# Nanobody design against the thioesterase YigI

YigI is a bacterial medium/long-chain acyl-CoA thioesterase. The site addressed here spans several strands and an adjoining loop.

Target sequence: MMVNEQFEMGRKALRAQAFSQLVGAELIAFDSGHVTLEIPIRDALLQQNGFVHGGVLSYAADNALTFVGGSVLGPNVLTSEYKINYLKPGIGDRLVAYGSVVYAGKRQAVCRCDVYVIAEDKADALCATAQGTIVTFESGGADTQAH

Starting nanobody: QVQLVESGGGLVQAGGSLRLSCAVSGRTDNILASGWFRQAPGKEREFVATISWDGSYTLYADSVKGRFTISRDTAKNMVFLQMNSLKIEDTALYYCAVAEPGKGYTVKYEEQADYWGQGTQVTVSS

A model of the two together, with the target as the first chain:
């Protein structure tokens, strides 16, 4: 009954991303400082040895970092940089990308994302972890600073 | 550190219901998963149910599906286990467990848990 307006706006934003629809990502949770994305694993997402493709893991982390950064900074954000570590093969039924905030300033946030693979009949595995910097940008005014 | 305190156990007739509660306190901003396990006398501790900390994913042991419901109150850092249609076989010490990031998004196996409560006794009589 009670619907979080931030969650519904996040769902709409995710569904407007054509690539997210191709991958099959769904927004599961989204509020200030927290995001969860879910991706059902299907054959199209696998690499040649039957594991989830590293690009899919990277997509999940990248999008989760941007969403969770936006949850504390506002919608006008850009990814400045991030790094990902691939830890274990993605074998299972679905991926869950869990994003959180490490530090929130006025114009930037440092965020992290852990990507798990889940299967009913075994322990979850941490497939990848990432950290990145999300920054705000000013619309309308040209950035006159050389950076 | 994280502390867990279970409550709501007791004596109940077969066919009855109980609701277990687990209050989670301390540094709760880094919890990813929670769950319930149980240990009957002379047996190993076994999985009962798990719920991700964001509430989005649940999983139940086959022996309790359809009878037990796990849930969370995210505002109060509480985990609940609603137990309906209780059977004598459900008699056990019930433990709440939580996990931090790294070992999983759910807690289905003991090795995934980082913190445990002391347990609350449920006794089902005929």
């Amino acid at each position: 009954m009670m619907v979080n307006e931030q969650f519904e706006m996040g769902r709409k934003a995710l569904r407007a991303q054509a690539f997210s629809q191709l991958v099959g990502a769904e927004l599961i949770a989204f509020d200030s400082g927290h995001v969860t994305l879910e991706i059902p694993i299907r054959d199209a997402l696998l690499q040649q040895n039957g594991f989830v493709h590293g690009g899919v893991l990277s997509y999940a982390a990248d999008n989760a970092l941007t969403f969770v950064g936006g949850s504390v900074l506002g919608p006008n954000v850009l990814t400045s940089e991030y790094k990902i570590n691939y830890l274990k093969p993605g074998i299972g039924d679905r991926l869950v990308a869990y994003g959180s905030v490490v530090y929130a300033g006025k114009r930037q946030a440092v965020c992290r994302c852990d990507v798990y693979v889940i299967a009913e009949d075994k322990a979850d595995a941490l497939c990848a972890t990432a950290q990145g910097t999300i920054v705000t940008f000013e619309s309308g005014g040209a950035d006159t600073q050389a950076h | 550190q994280v502390q867990l305190v279970e409550s709501g156990g007791g004596l109940v007739q077969a066919g009855g219901s109980l609701r277990l509660s687990c209050a989670v306190s301390g540094r709760t901003d880094n919890i990813l998963a929670s769950g319930w396990f149980r240990q009957a006398p002379g047996k190993e501790r076994e999985f009962v149910a798990t719920i991700s900390w964001d509430g989005s994913y649940t999983l139940y042991a086959d022996s309790v599906k359809g009878r037990f419901t796990i849930s969370r109150d995210t505002a109060k850092n509480m985990v609940f286990l609603q137990m309906n249609s209780l059977k004598i076989e459900d008699t056990a010490l019930y433990y709440c467990a939580v996990a931090e990031p790294g070992k999983g998004y759910t807690v289905k196996y003991e090795e995934q848990a980082d913190y445990w409560g002391q347990g609350t006794q449920v006794t089902v009589s005929s």

Residues are numbered sequentially along each chain, without an antibody numbering scheme. All structures and binding effects are computed predictions, not measurements. Each mutant was built on and compared with the template, the best design up to that point.

## D54W and T106N

D54W and T106N, when placed in the starting design, unfavorably shifted predicted binding. In the binder, CDR2 Asp54 had hydrogen-bonded to target Thr36, and CDR3 Thr106 to target Asp124. The mutant could not be placed reliably, and either replacement may have been responsible.

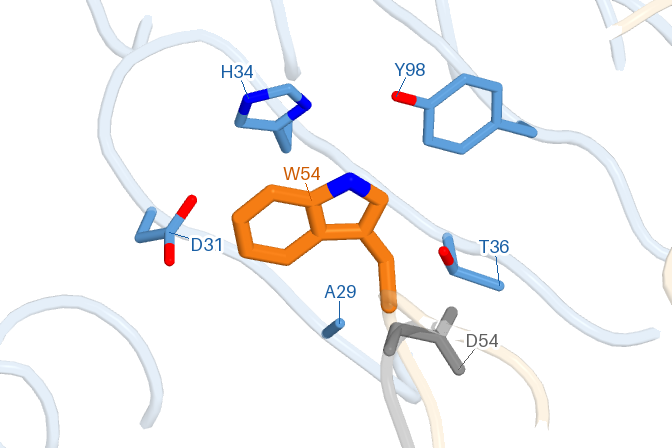
D54W near target Ala29, His34 and Thr36, with the old side chain gray, the new one orange and target residues blue. Only one of the repeated predictions is pictured each time, with dashes for its possible hydrogen bonds; only those that persist from model to model count as bonds in the text.

## L32F and D54E

With L32F and D54E, predicted binding got better. The binder's CDR1 Phe32 lay against target Tyr98 and Tyr116, as leucine had. Its longer Glu54 reached target Ile28 as well as Ala29 and Thr36, while its Trp53 gained contact with target His34 and Tyr98. Broader packing may explain the gain, though neither replacement was isolated. Both entered the template.

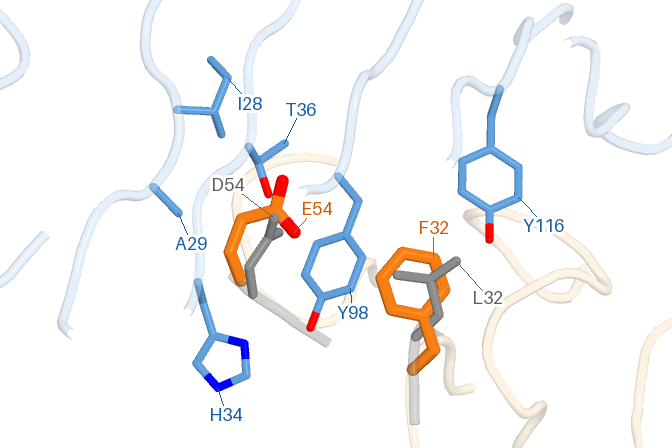
L32F and D54E with target Ile28, Ala29, Thr36, Tyr98 and Tyr116.

## Y105P

Once Y105P was introduced, the modelled interaction strengthened. In CDR3, proline kept tyrosine's packing on target Val96, Tyr116 and Ile118, and touched Asp124 without the former backbone hydrogen bond. The binder's Glu54 and Ser56 gained hydrogen bonds to target Thr36 and Glu38, respectively, while its Phe32 lost contact. A compact, rigid ring may have seated the loop better on this hydrophobic patch. Pro105 was carried forward.

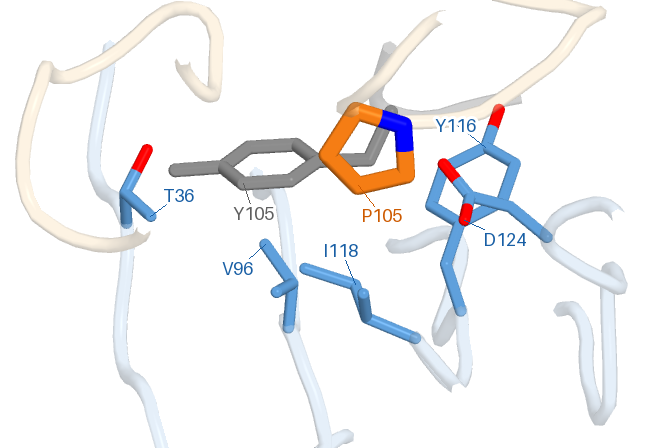
Y105P beside target Val96, Tyr116, Ile118 and Asp124.

## K108R

The K108R mutant was predicted to perform far worse than the template. The binder's CDR3 Lys108 had formed a salt bridge with target Asp124 and hydrogen bonds to the backbone of Ala119 and Lys122. Arginine kept the charge but gave no dependable pose, suggesting that this loop suits a compact ammonium group better than a broad guanidinium.

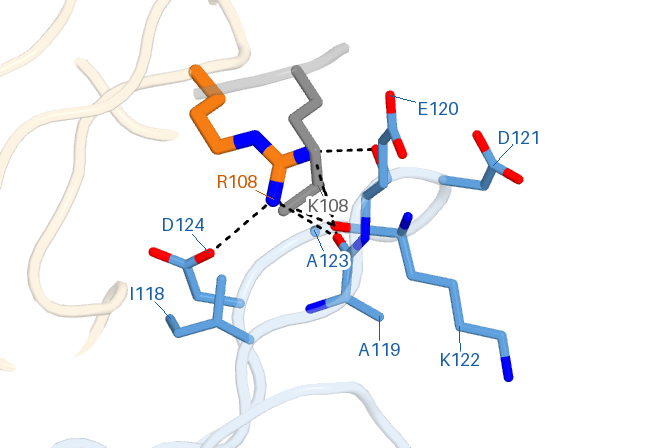
K108R at the target loop from Ala119 to Asp124.

## K103G and G104N

With K103G and G104N, the complex was expected to form much less readily. Both CDR3 residues had only grazed the target, near Asp124, so lost contacts hardly explain why no reliable pose emerged. Moving a glycine may have changed the backbone shapes open to the loop.

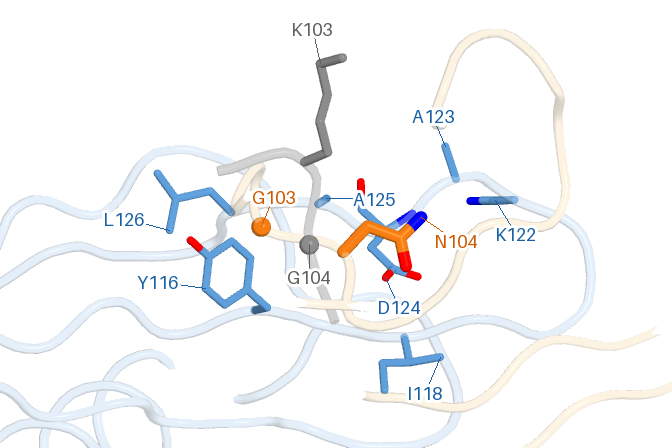
K103G and G104N overlaid on the template's pose, near target Tyr116 and Asp124.

## Y57F and T106I

Y57F and T106I shifted predicted binding very unfavorably. The binder's CDR2 Tyr57 had rested on target Arg94 and Ile118, and its Thr106 had bonded to target Asp124 through both backbone and side chain. Each replacement removed a hydroxyl, and the mutant's placement was uncertain. Losing the threonine's side-chain bond is a plausible but unisolated cause.

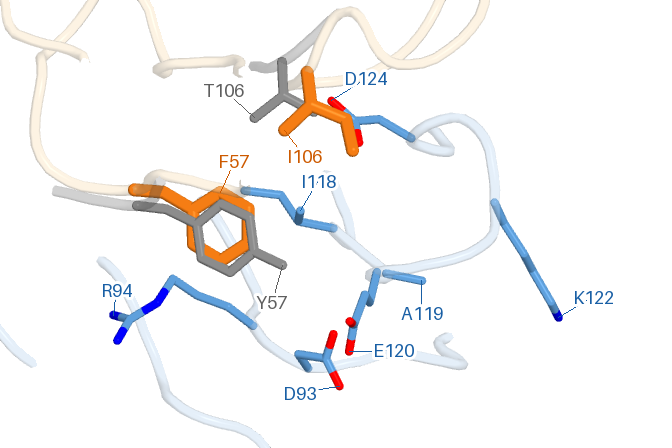
Y57F and T106I overlaid on the template's pose, near target Arg94, Ile118 and Asp124.

## Y109L

When it came to Y109L, predicted binding got much worse. The binder's CDR3 Tyr109 had covered target Asp121, Lys122 and Ala123 and hydrogen-bonded to the Asp121 backbone. Leucine only brushed the latter two, the pose shifted, and the binder's Trp53 and Glu54 lost interactions too. Tyrosine's ring and hydroxyl apparently helped orient the whole nanobody.

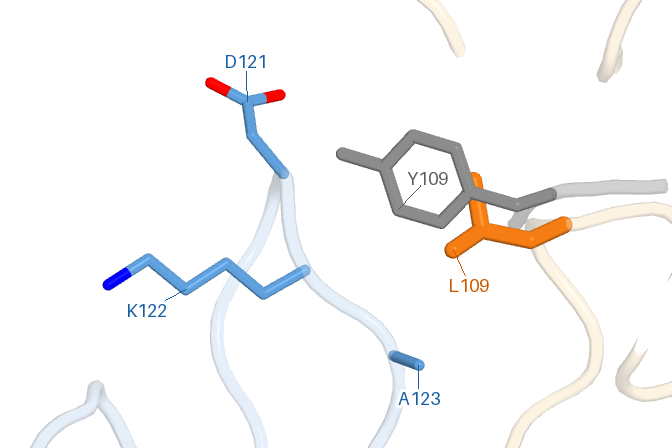
Y109L beside target Asp121, Lys122 and Ala123.

## S56D and Y109Q

Once S56D and Y109Q were introduced, the modelled interaction weakened greatly, leaving no trustworthy pose. The binder's CDR2 Ser56 had hydrogen-bonded to target Glu38, which aspartate would probably repel. Glutamine at binder position 109 could still donate a hydrogen bond but lacked the ring. Either could account for the loss.

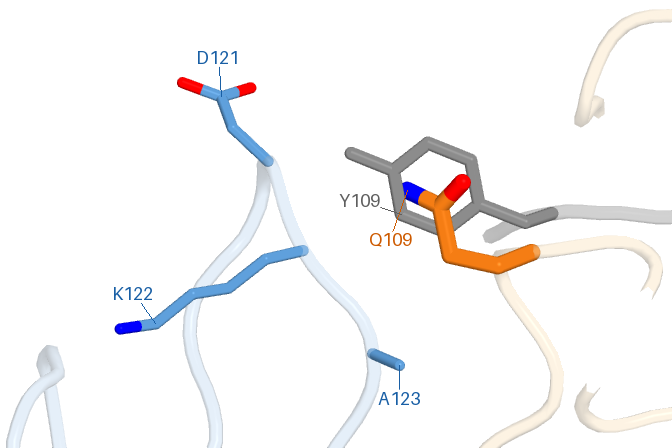
Y109Q beside target Asp121, Lys122 and Ala123.

## E54S and P105Y

The mutant with E54S and P105Y performed far worse than the template in the predictions. The binder's Ser54 was barely in contact, whereas glutamate had bonded to target His34 and Thr36. Its restored Tyr105 bonded to target Glu38 and Asp124 but no longer packed on Tyr116. The result fit the earlier preference for proline, though the shorter serine may also have contributed.

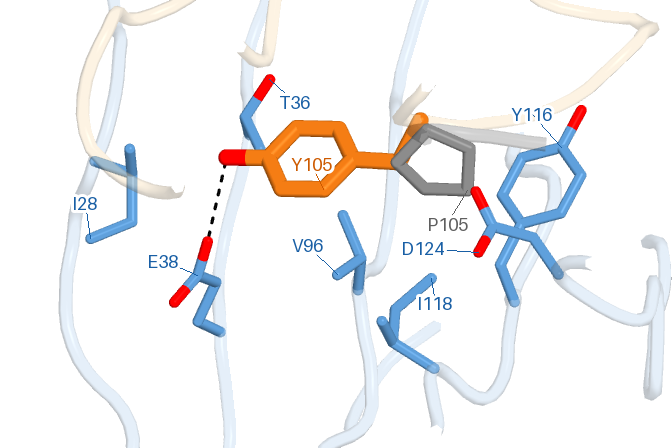
P105Y among target Glu38, Val96, Tyr116, Ile118 and Asp124.

## G102L and P105L

With G102L and P105L, the complex was predicted to form much less readily. The binder's CDR3 Gly102 had just grazed target Tyr116, while its Pro105 had occupied the hydrophobic patch. No convincing pose was found, so leucine's hydrophobicity did not suffice; added bulk or lost rigidity may have disturbed the loop.

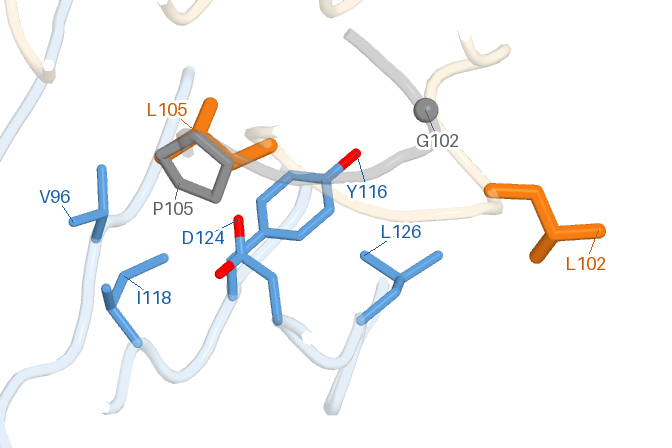
G102L and P105L near target Val96, Tyr116, Ile118 and Leu126.

## P101R

P101R, when placed in the template, shifted predicted binding very unfavorably. The backbone of the binder's CDR3 Pro101 had hydrogen-bonded to target Tyr116. The mutant had no reliable placement, perhaps because proline had held that backbone in position.

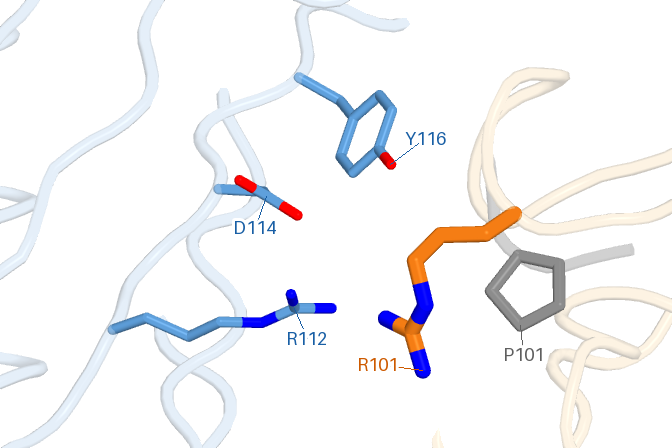
P101R near target Arg112, Asp114 and Tyr116.

## S56T

With S56T, predicted binding got worse. Like serine, the binder's Thr56 touched target Ile28 and hydrogen-bonded to Glu38. These unchanged contacts do not explain the decline.

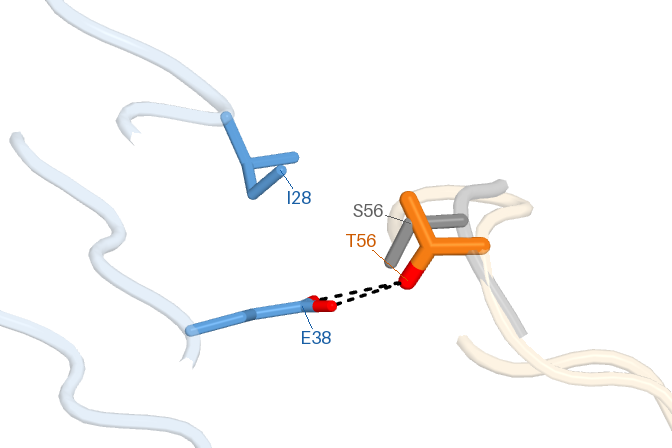
S56T beside target Ile28 and Glu38.

## Y109V

Once Y109V was introduced, the modelled interaction weakened sharply, and the pose became uncertain. Valine has neither the reach nor the hydroxyl with which the binder's tyrosine had engaged target Asp121 to Ala123. As with leucine, an aliphatic side chain seemed a poor substitute.

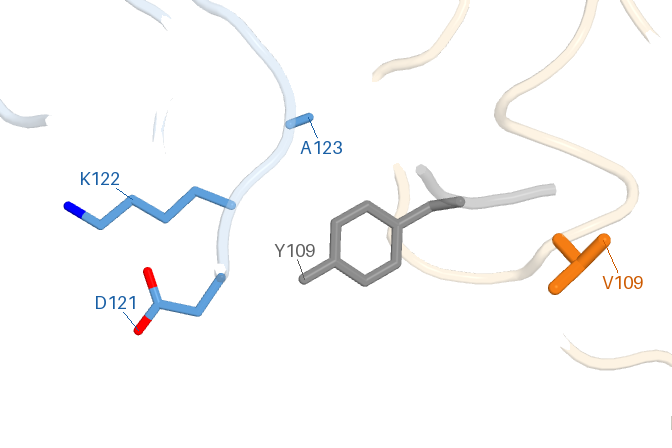
Y109V overlaid on the template's pose, beside target Asp121, Lys122 and Ala123.

## G102N

The G102N mutant was predicted to perform better than the template. Like glycine, the binder's Asn102 only grazed target Tyr116, and its Tyr109 lost packing on target Asp121. The contacts leave the gain unexplained, although an effect on loop shape is possible. Asn102 joined the template.

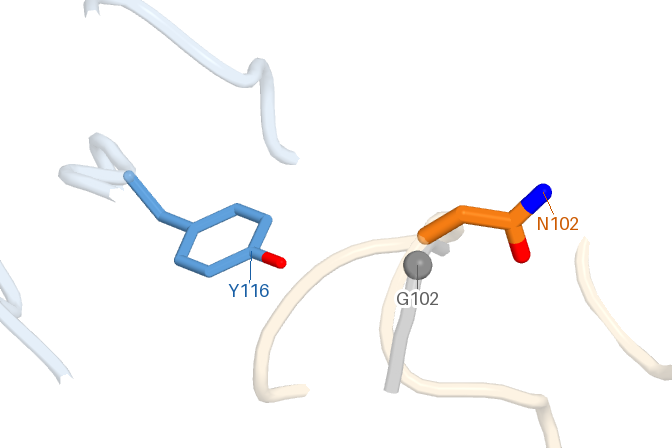
G102N near target Tyr116.

## P101R with Asn102 present

With P101R in the updated template, the complex was expected to form less readily. This time the binder's Arg101 kept the backbone bond to target Tyr116 and made a salt bridge with Asp114, but it also approached the target's positive Arg112. That repulsion, or the loss of proline's rigidity, may have outweighed the new bridge.

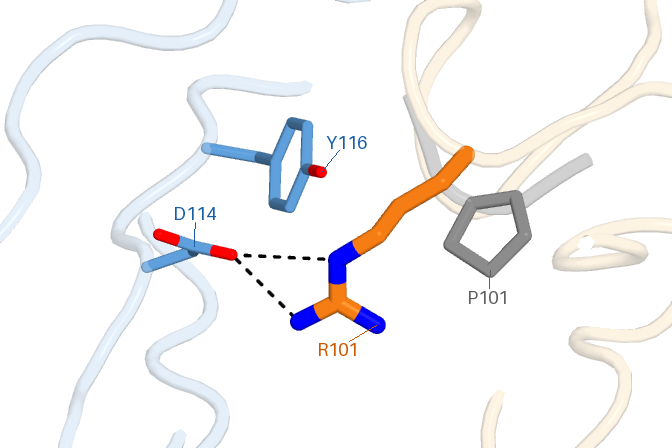
P101R beside target Asp114 and Tyr116.

## P105Y and K108R

P105Y and K108R together shifted predicted binding very unfavorably. The binder's Tyr105 packed on the hydrophobic patch and regained its backbone bond to target Asp124. Its Arg108 bonded to the target loop's backbone but lost lysine's salt bridge with Asp124, and several CDR2 interactions disappeared. This agreed with the earlier single-replacement comparisons at both positions.

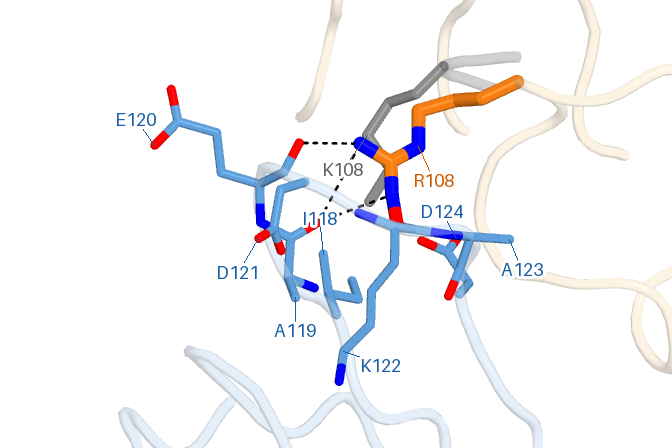
K108R at the target loop from Ala119 to Asp124.

## L59F and N102D

When it came to L59F and N102D, predicted binding got better. The binder's CDR2 Phe59 kept leucine's contact with target Glu120 and added Ile118, while its Asp102 grazed target Leu126 instead of Tyr116. Elsewhere, binder Glu54 switched its hydrogen bond from target Thr36 to Tyr98, and binder Tyr57 gained one to target Glu38. The larger ring plausibly improved packing, but the two effects were not separated. Both replacements were kept.

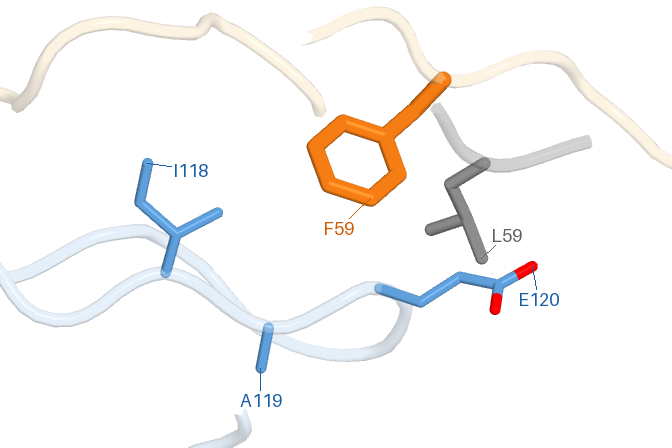
L59F beside target Ile118, Ala119 and Glu120.

## E54S and Y57H

Once E54S and Y57H were introduced, the modelled interaction weakened greatly. The binder's Ser54 lost glutamate's bond and packing with target Tyr98. Its His57 bonded to target Glu38 and Arg94 but, unlike tyrosine, missed Val96. Both shorter side chains gave up packing, which the added hydrogen bond apparently could not offset.

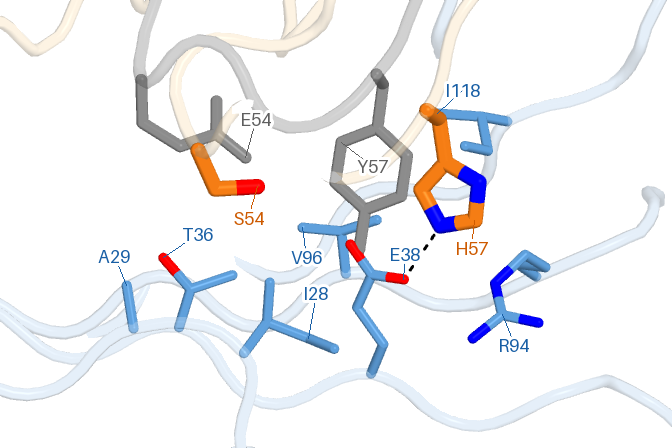
E54S and Y57H near target Ile28, Glu38, Arg94, Val96 and Ile118.

## Final design

The best design carried L32F, D54E, L59F, G102D and Y105P. It was predicted to bind far better than the start, with a confidently modelled interface.

Final sequence: QVQLVESGGGLVQAGGSLRLSCAVSGRTDNIFASGWFRQAPGKEREFVATISWEGSYTFYADSVKGRFTISRDTAKNMVFLQMNSLKIEDTALYYCAVAEPDKGPTVKYEEQADYWGQGTQVTVSS

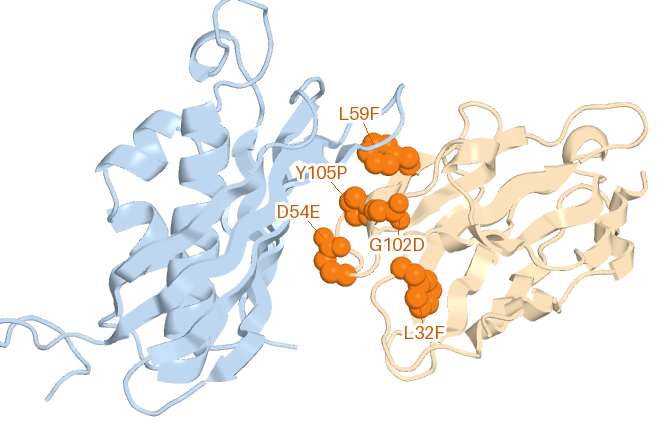
The final complex, with the target pale blue, the binder pale orange and side chains that differ from the start as orange spheres.

## What the target favors

On the target's strands, the predictions favored compact proline at binder position 105, against target Tyr98, Tyr116 and Ile118. Around it lay the binder's aromatic Trp53, Tyr57 and Phe59, with its long, acidic Glu54 reaching target Tyr98. The support for Glu54, Tyr57 and Phe59 came only from paired replacements, and Trp53 was never varied.

At the target's loop, they favored binder Lys108 for a salt bridge with target Asp124, binder Tyr109 for packing and bonds to the loop's backbone, and probably binder Thr106 for hydrogen bonds to that same aspartate. The binder's CDR3 also did best with proline at 101 and a small polar residue at 102.

The predictions argued against arginine at binder positions 101 and 108, aliphatic residues at 109, tyrosine at 105 and threonine at 56. Even conservative replacements could weaken modelled binding, and new hydrogen bonds or salt bridges did not guarantee a gain.